Researcher: A tyrosine on one strand of our target, a thioesterase family protein, lies against the first helix of a 92-residue minibinder.

The target is: MASYRRIDDGLDLRLIKDSKLEIIEQNKERLTARWNVWDGALNSIGTCQGMIHFGMADVIAAIVCDREGIVVTKDASCFYHKPLYEGDVEVEAFIGKNGKTNITVEVLFYQKGALCFQSIFTMHATRKTYNE

The starting binder is: HFSPAELIAAVRELREIIKRHINEALEELAKGGIPTEEEFQKTYDEVLEMVKEEYREKGLDELVPEEDLRGMVQLMFKVAKAELLEDLLEAQ

Predicted structure:
């Protein structure tokens, strides 16, 4: 059975820390959270860099699947409705099942009364473990 | 006028409306085998009009701009179409 090497300061963990991501509520169908677009996430025009939207949504989708063991992103699609700016972002995520090993997660970001970002991820449960 | 919580609730309701219309339309379309791109496009247009009608009837157009509705439908339909095609090809 193949296994993964553990990276203690992985980019996902650094994104959680830099964004101050906070899970507010989670059940088997839904998650709410908050994160902060920090200064380092801004692009040259002063909005959140597009790849940070995707990166935060990908991290959240993986957190949603935490009890499925190690998961990887199989497929993702997104729509950038409006820019995100520096400051707090509200998150709602919806959890579904797409089979035994696939989990569908939709992640939405809101800021200042607007829907800013919407994404749909298919996460795959790998059945792999970390090397110890 | 409207609070952030009211907007989030409206988007949640709109998301459910979109899902229902997409699922019903694609389930019906799939009865005829693997749909063509033209059949998908026609179905997309019909779903969008049905969603817009219900969205307006429920007053959601006061909270969610139509361009956001269009973006939501575009994303959700694309994903549902891809999932349907994968399922149909595996069944062959």
């Amino acid at each position: 059975m193949a296994s993964y090497r553990r990276i203690d300061d992985g980019l996902d963990l650094r994104l959680i820390k830099d964004s101050k991501l906070e899970i507010i509520e989670q059940n088997k169908e839904r998650l709410t959270a908050r994160w902060n677009v920090w200064d380092g996430a801004l692009n040259s025009i002063g909005t959140c860099q597009g790849m940070i939207h995707f990166g935060m949504a990908d991290v959240i989708a993986a957190i949603v699947c935490d009890r499925e063991g190690i998961v990887v992103t199989k497929d993702a699609s997104c729509f950038y409705h409006k820019p995100l700016y520096e400051g707090d972002v509200e998150v709602e995520a919806f959890i579904g099942k797409n089979g035994k090993t696939n989990i569908t997660v939709e992640v939405l970001f809101y800021q200042k009364g607007a829907l800013c970002f919407q994404s749909i991820f298919t996460m795959h449960a790998t059945r792999k473990t970390y090397n110890e | 006028h409207f609070s952030p919580a009211e907007l989030i609730a409206a988007v949640r309701e709109l998301r459910e409306i979109i899902k229902r219309h997409i699922n019903e339309a694609l389930e019906e379309l799939a009865k005829g085998g693997i749909p063509t791109e033209e059949e998908f496009q026609k179905t997309y247009d019909e779903v969008l009009e049905m969603v817009k009608e219900e969205y307006r009837e429920k007053g959601l157009d006061e909270l969610v701009p139509e361009e956001d509705l269009r973006g939501m439908v575009q994303l959700m339909f694309k994903v549902a179409k891809a999932e349907l095609l994968e399922d149909l090809l595996e069944a062959q």

Modeller: That is target Y110. Every structure and change in binding here comes from computation, not measurement. Mutations are always in the binder, and the residues they touch are the target's. Each step is compared with the template, the best design so far.

Researcher: Take R12->F, R15->K, K78->I and E83->N. Both arginines touch F94; R12 pairs with E92 near R30, and R15 with E106. K78 grazes S77, and E83 grazes T104. Is this variant predicted to bind more tightly?

Modeller: No; predicted binding is far weaker, with no reliable placement. Disturbing both salt bridges may contribute, though no mutation is isolated.

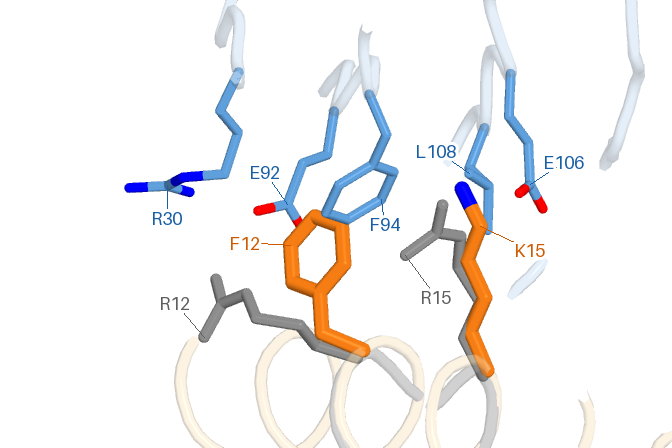
R15->K and R12->F overlaid on the template's pose, with old side chains gray, new ones orange, and target R30, E92, F94 and E106 blue. In every panel, a dashed line is a polar contact in that particular model; only those that persist from model to model count as bonds in the text.

Researcher: L7 touches Y110, G113 and A114, D68 pairs with K82, M72 meets L115 and Q118, and E86 brushes K74. Are L7->I, D68->A, M72->V and E86->A harmful or helpful?

Modeller: Very harmful in the prediction, which settles on no arrangement. Alanine cannot form the K82 salt bridge, and valine may be too short to replace methionine.

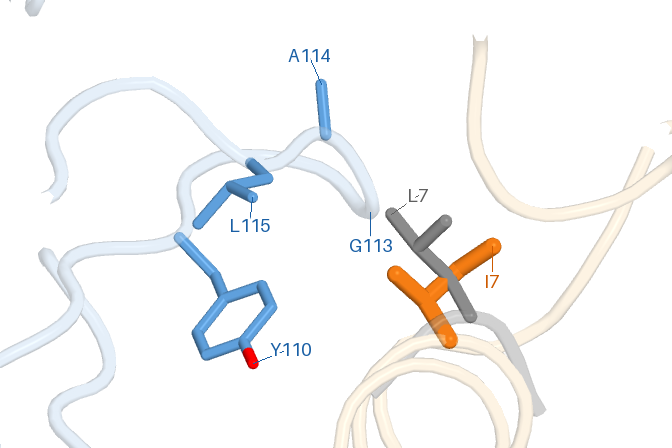
L7->I beside target Y110, G113 and A114.

Researcher: I8, in helix 1, rests on Y110. Does I8->L improve or worsen binding?

Modeller: It worsens predicted binding. Leucine keeps Y110 and adds E92, so the contacts don't explain the loss.

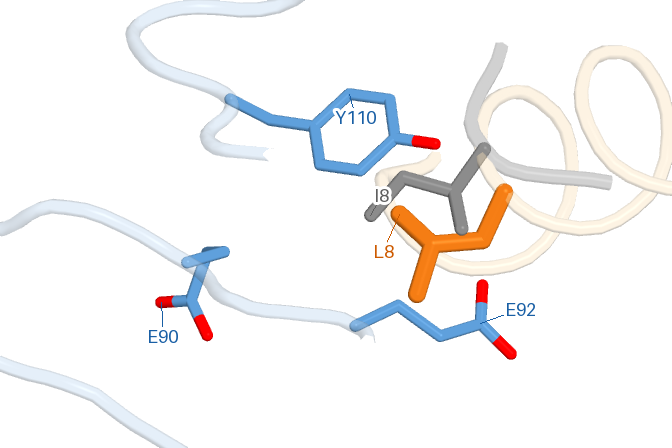
I8->L with target E90, E92 and Y110.

Researcher: Would L7->K, V11->R, A30->G and K52->L leave it binding any differently? L7 and V11 share Y110, while the others lack lasting contacts.

Modeller: Yes, it is expected to bind far more weakly, and its position is uncertain. Charged groups probably suit this hydrophobic patch poorly.

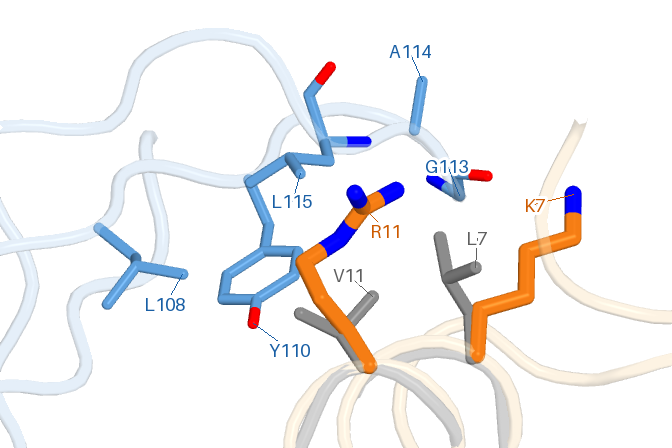
V11->R and L7->K overlaid on the template's pose, near target Y110 and L115.

Researcher: I8->Y, R15->L, M72->L and K78->G alter the residues facing Y110, E106, L115 and S77, respectively. Is this a poorer binder?

Modeller: Yes, far poorer as modelled, without a dependable pose. Leucine cannot pair with target E106, one possible cause among several.

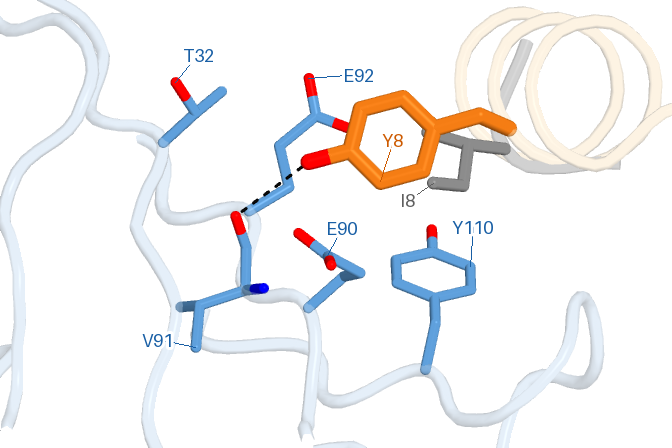
I8->Y near target E90, E92 and Y110.

Researcher: Judge I8->V, R12->M, Q74->L and L75->Q. I8 touches Y110, R12 pairs with E92, Q74 skims F79, and L75 nestles among S77, C78, F79, Q118 and I120. Does binding drop?

Modeller: Yes, predicted binding drops steeply, and no convincing complex emerges. Making the well-packed binder L75 polar is a plausible contributor, since burying an amide costs it hydrogen bonds to water.

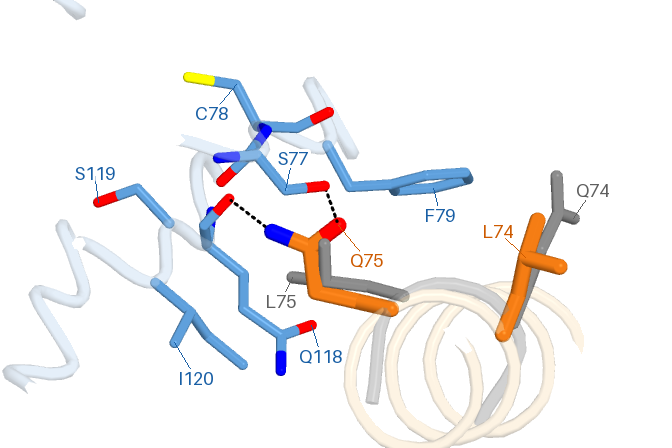
L75->Q and Q74->L against target S77, F79, Q118 and I120.

Researcher: V11 sits on Y110. Does the V11->I variant bind more tightly?

Modeller: Yes, it is predicted to, and it becomes the template. Isoleucine keeps Y110 and reaches L115, suggesting that its extra carbon fills spare room. Binder P4 and I8 gain contacts with K112 and G113, respectively, while binder L7 leaves A114 and R12 leaves F94.

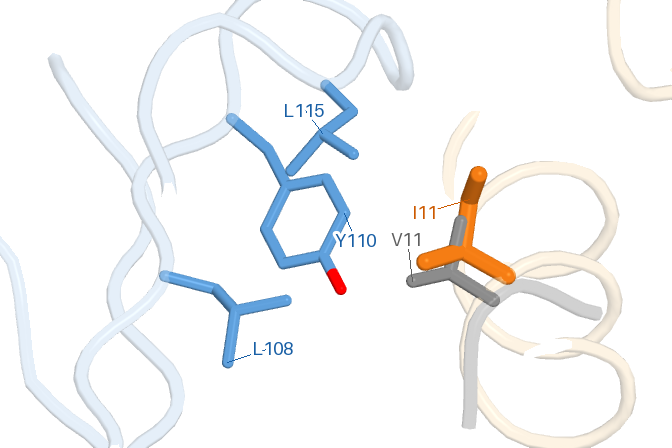
V11->I among target L108, Y110 and L115.

Researcher: P4 now leans on K112. Is P4->D harmful or helpful?

Modeller: Harmful, by prediction. Aspartate hydrogen-bonds to the G113 backbone. Binder I8 loses G113, but L7 picks up Y110 and A114, and R12 regains F94. These shifts offer no clear explanation.

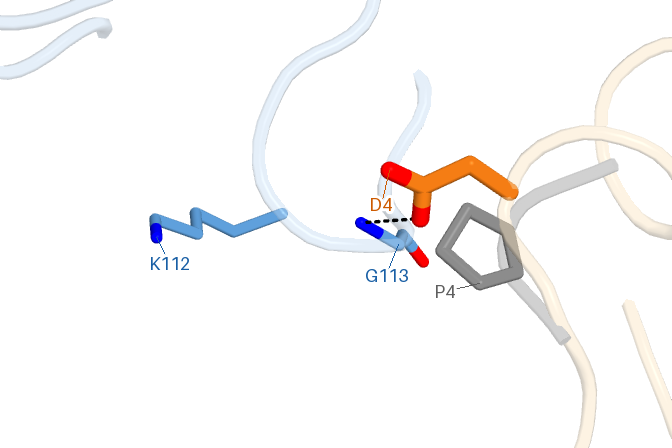
P4->D beside target K112 and G113.

Researcher: R12, R15 and D68 form salt bridges with E92, E106 and K82, and V79 touches I120. Do R12->K, R15->F, D68->E and V79->L improve or worsen binding?

Modeller: They greatly worsen computed binding, leaving the pose unresolved. Phenylalanine removes the charge facing E106, and even swaps that preserve charge may misalign a salt bridge.

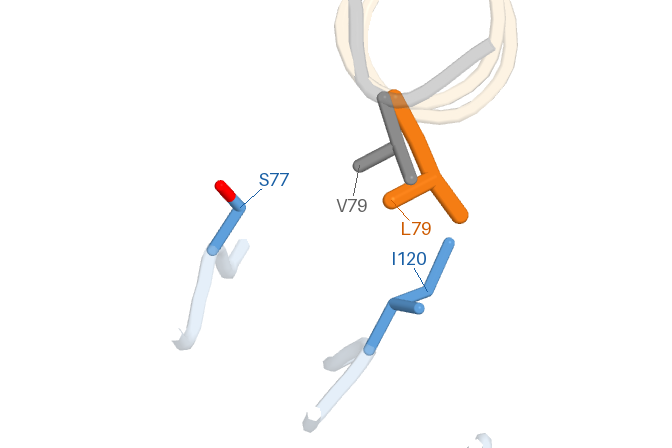
V79->L overlaid on the template's pose, by target S77 and I120.

Researcher: Would I8->F, R15->N, K78->E and V79->L change binding? I8 lies against Y110 and G113, R15 against F94 and E106, K78 lightly against S77, and V79 against I120.

Modeller: Yes, modelled binding is much weaker, with no trustworthy contacts to read. Losing the arginine's charge may matter again, as may crowding by the new ring.

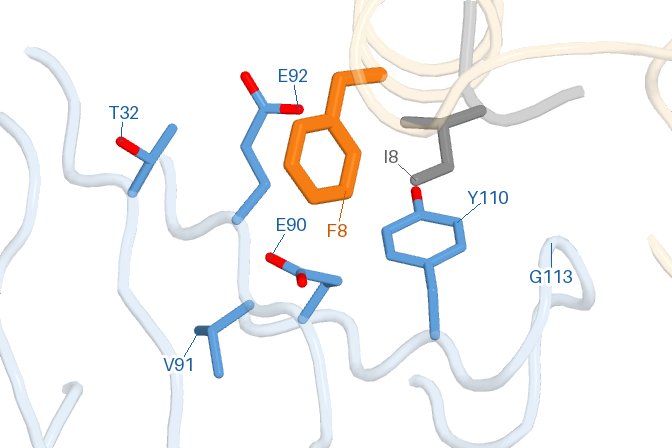
I8->F near target E92, Y110 and G113.

Researcher: I11 touches Y110 and L115, R12 pairs with E92, D68 with K82, and M72 meets L115. Do I11->V, R12->Y, D68->E and M72->L make a poorer binder?

Modeller: Yes, a far poorer one in the prediction. V11 loses L115, Y12 trades the salt bridge for F94, and L72 shifts to Q118. E68 keeps K82, touches H81 and L115, and makes a backbone hydrogen bond to Q118, while binder L75 loses C78. The new contacts apparently cannot offset the lost packing and charge pairing.

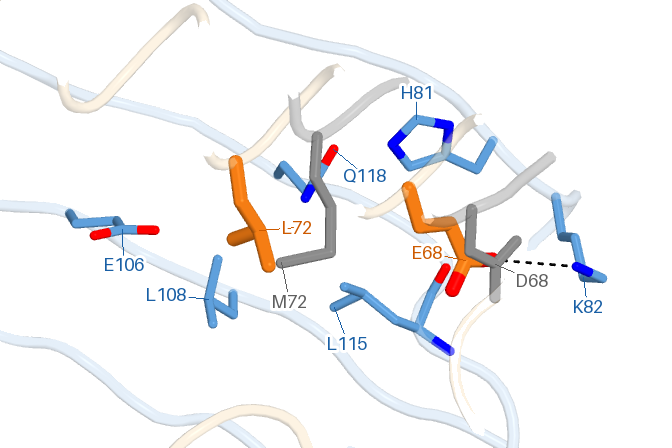
D68->E and M72->L with target H81, K82, L115 and Q118.

Researcher: Judge P4->D, I11->Y, T36->S and Q41->E. P4 touches K112, I11 spans Y110 and L115, and the others have no steady partner. Does binding drop?

Modeller: No, predicted binding climbs, and all four mutations enter the template. D4 touches K112 and G113, Y11 keeps Y110 and L115, and binder S36 and E41 stay off the interface. A tyrosine ring may cover the patch more fully. P4->D alone was unfavorable, which fits that reading, but nothing isolates I11->Y.

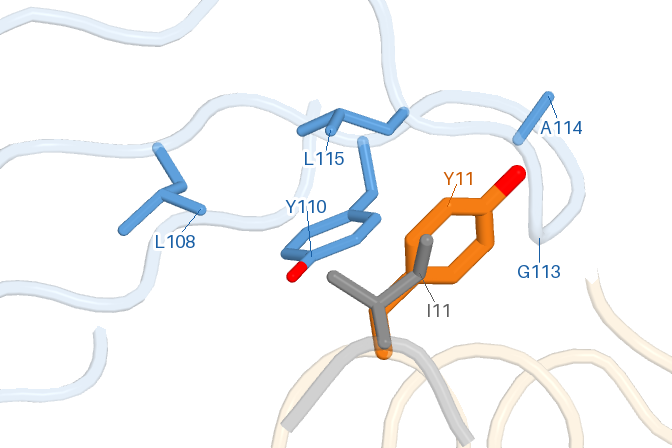
I11->Y among target L108, Y110 and L115.

Researcher: L7 now touches G113, Y11 covers Y110 and L115, D68 pairs with K82, and M72 meets L115 and Q118. Do L7->K, Y11->I, D68->E and M72->E tighten binding?

Modeller: No; expected binding is far weaker, and the binder finds no definite position. Putting charges where leucine and methionine packed is probably costly.

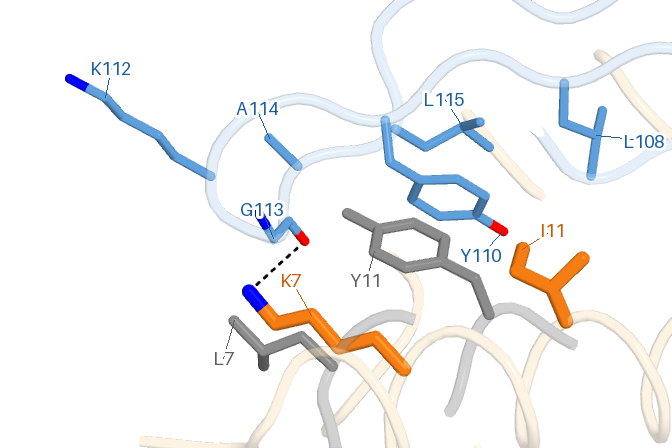
Y11->I and L7->K near target Y110, G113 and L115.

Researcher: D4 touches K112 and G113, R15 meets F94 and E106, Q74 rests on F79, and E83 grazes T104. Are D4->Q, R15->E, Q74->R and E83->K harmful or helpful?

Modeller: Strongly harmful, as computed. Q4 keeps its partners, R74 only brushes F79, and K83 has no lasting contact. Binder E15 now faces target E106, so repulsion replacing a salt bridge is a likely contributor.

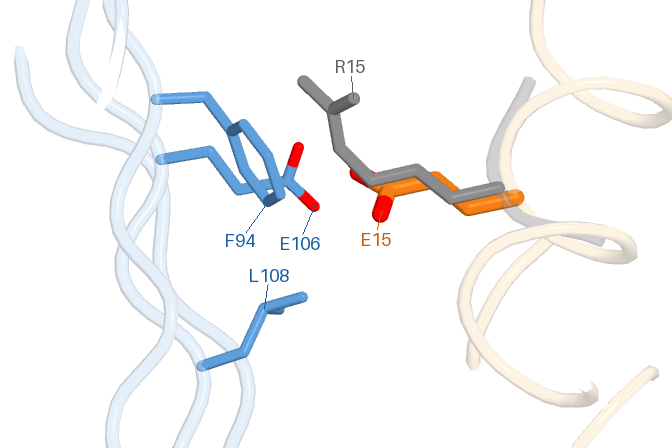
R15->E beside target F94 and E106.

Researcher: Y11 covers Y110 and L115, R15 pairs with E106, M76 skims E106, Q118 and I120, and V79 touches I120. Do Y11->W, R15->N, M76->L and V79->W improve or worsen binding?

Modeller: They sharply worsen predicted binding. Yet W11 adds a hydrogen bond to the G113 backbone, L76 keeps its light contacts, and W79 spreads onto residues including S77, T104 and F121. N15 hydrogen-bonds to E106 and Q118, while binder K19 pairs with E106. Perhaps these replace the arginine poorly, or the tryptophans fit awkwardly; the contacts don't settle it.

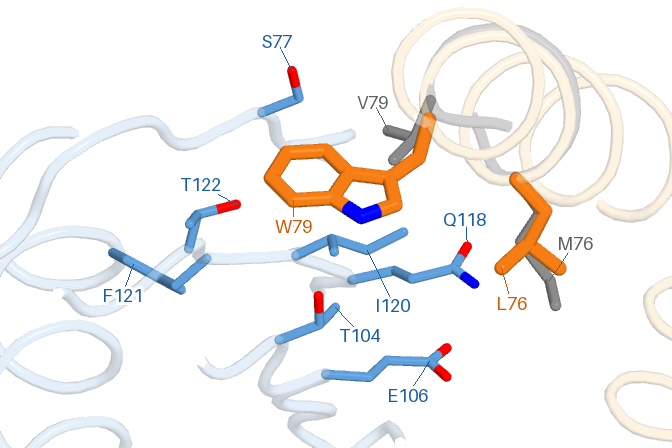
V79->W and M76->L with target S77, T104, I120 and F121.

Researcher: V73, in helix 3, has no steady target contact. Would V73->H make any difference?

Modeller: No, essentially none to predicted binding, so the template stays. Binder Y11 gains A114, but the histidine stays off the target, which probably explains the indifference.

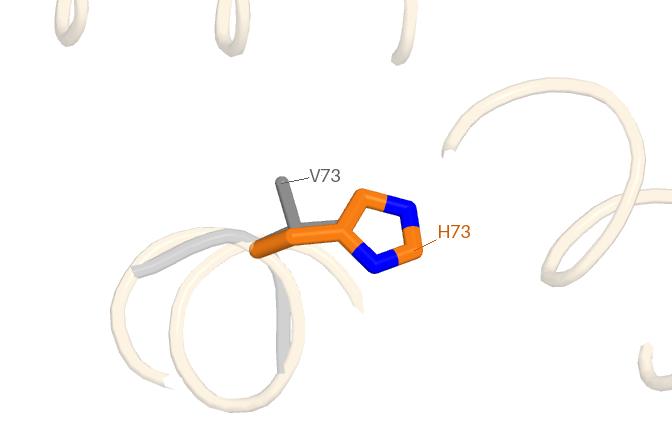
V73->H, with no target residue near enough to draw.

Researcher: R12 and D68 pair with E92 and K82, M72 meets L115 and Q118, and L75 lies across the strands around F79 and I120. Do R12->V, D68->K, M72->H and L75->F give a poorer binder?

Modeller: Yes, a much poorer one is predicted, with no credible docking. Neither salt bridge can form, lysine could repel target K82, and the rings may disrupt packing.

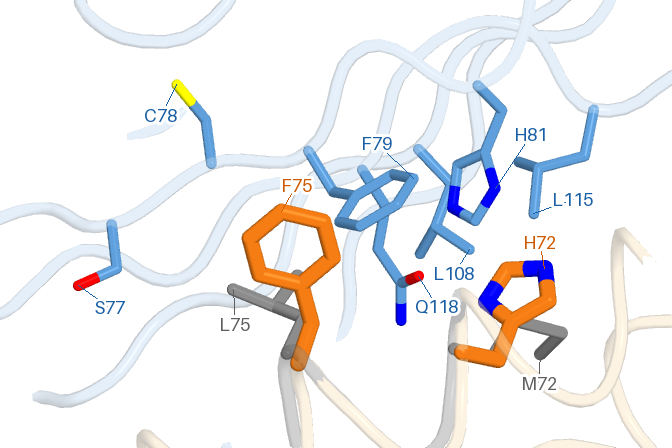
L75->F and M72->H overlaid on the template's pose, by target F79, L115 and Q118.

Researcher: D45, in helix 2, has no lasting partner on the target. Judge D45->N: does binding drop?

Modeller: No, modelled binding holds steady, and the template is kept. Asparagine makes no steady contact either, so this charge seems to matter little.

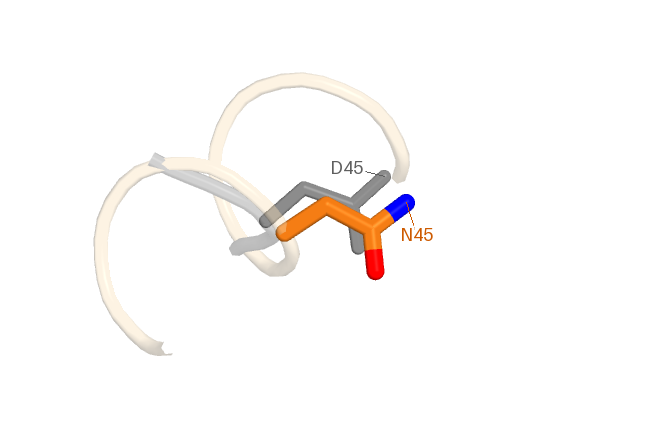
D45->N, with no target residue close enough to show.

Researcher: Which design comes out best?

Modeller: The one carrying P4->D, V11->Y, T36->S and Q41->E relative to the start. It is predicted to bind far better than the starting binder, with a confidently modelled interface.

Its sequence is: HFSDAELIAAYRELREIIKRHINEALEELAKGGIPSEEEFEKTYDEVLEMVKEEYREKGLDELVPEEDLRGMVQLMFKVAKAELLEDLLEAQ

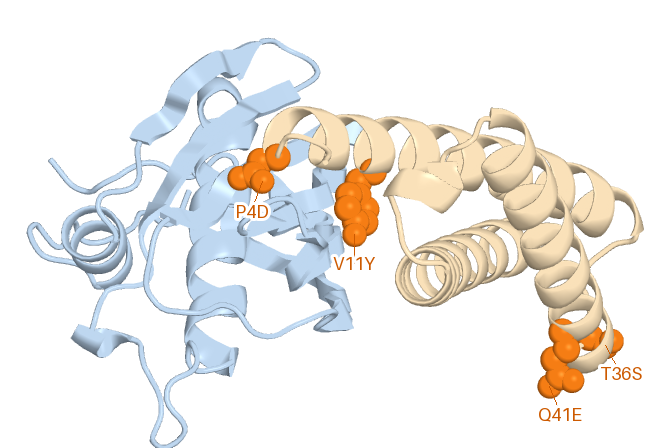
The final complex, with the target pale blue, the binder pale orange and side chains changed from the start as orange spheres.

Researcher: What does this target want from a binder?

Modeller: The predictions favor two helices laying hydrophobic side chains across its strands, supported by salt bridges. In binder helix 1, position 11 should reach both Y110 and L115: isoleucine outperforms valine, and the best design has tyrosine. Beside it, L7 touches G113, and I8, preferred over leucine, touches E90 and Y110. In helix 3, M72 covers L115 and Q118, L75 nestles around F79 and I120, and V79 meets I120. Binder R12, R15 and D68 complement target E92, E106 and K82.

The predictions argue against removing or reversing those charges, putting polar residues at the packing positions, and adding bulk merely to gain contacts. Those warnings come from combined mutations, so they support the overall pattern more firmly than any single residue.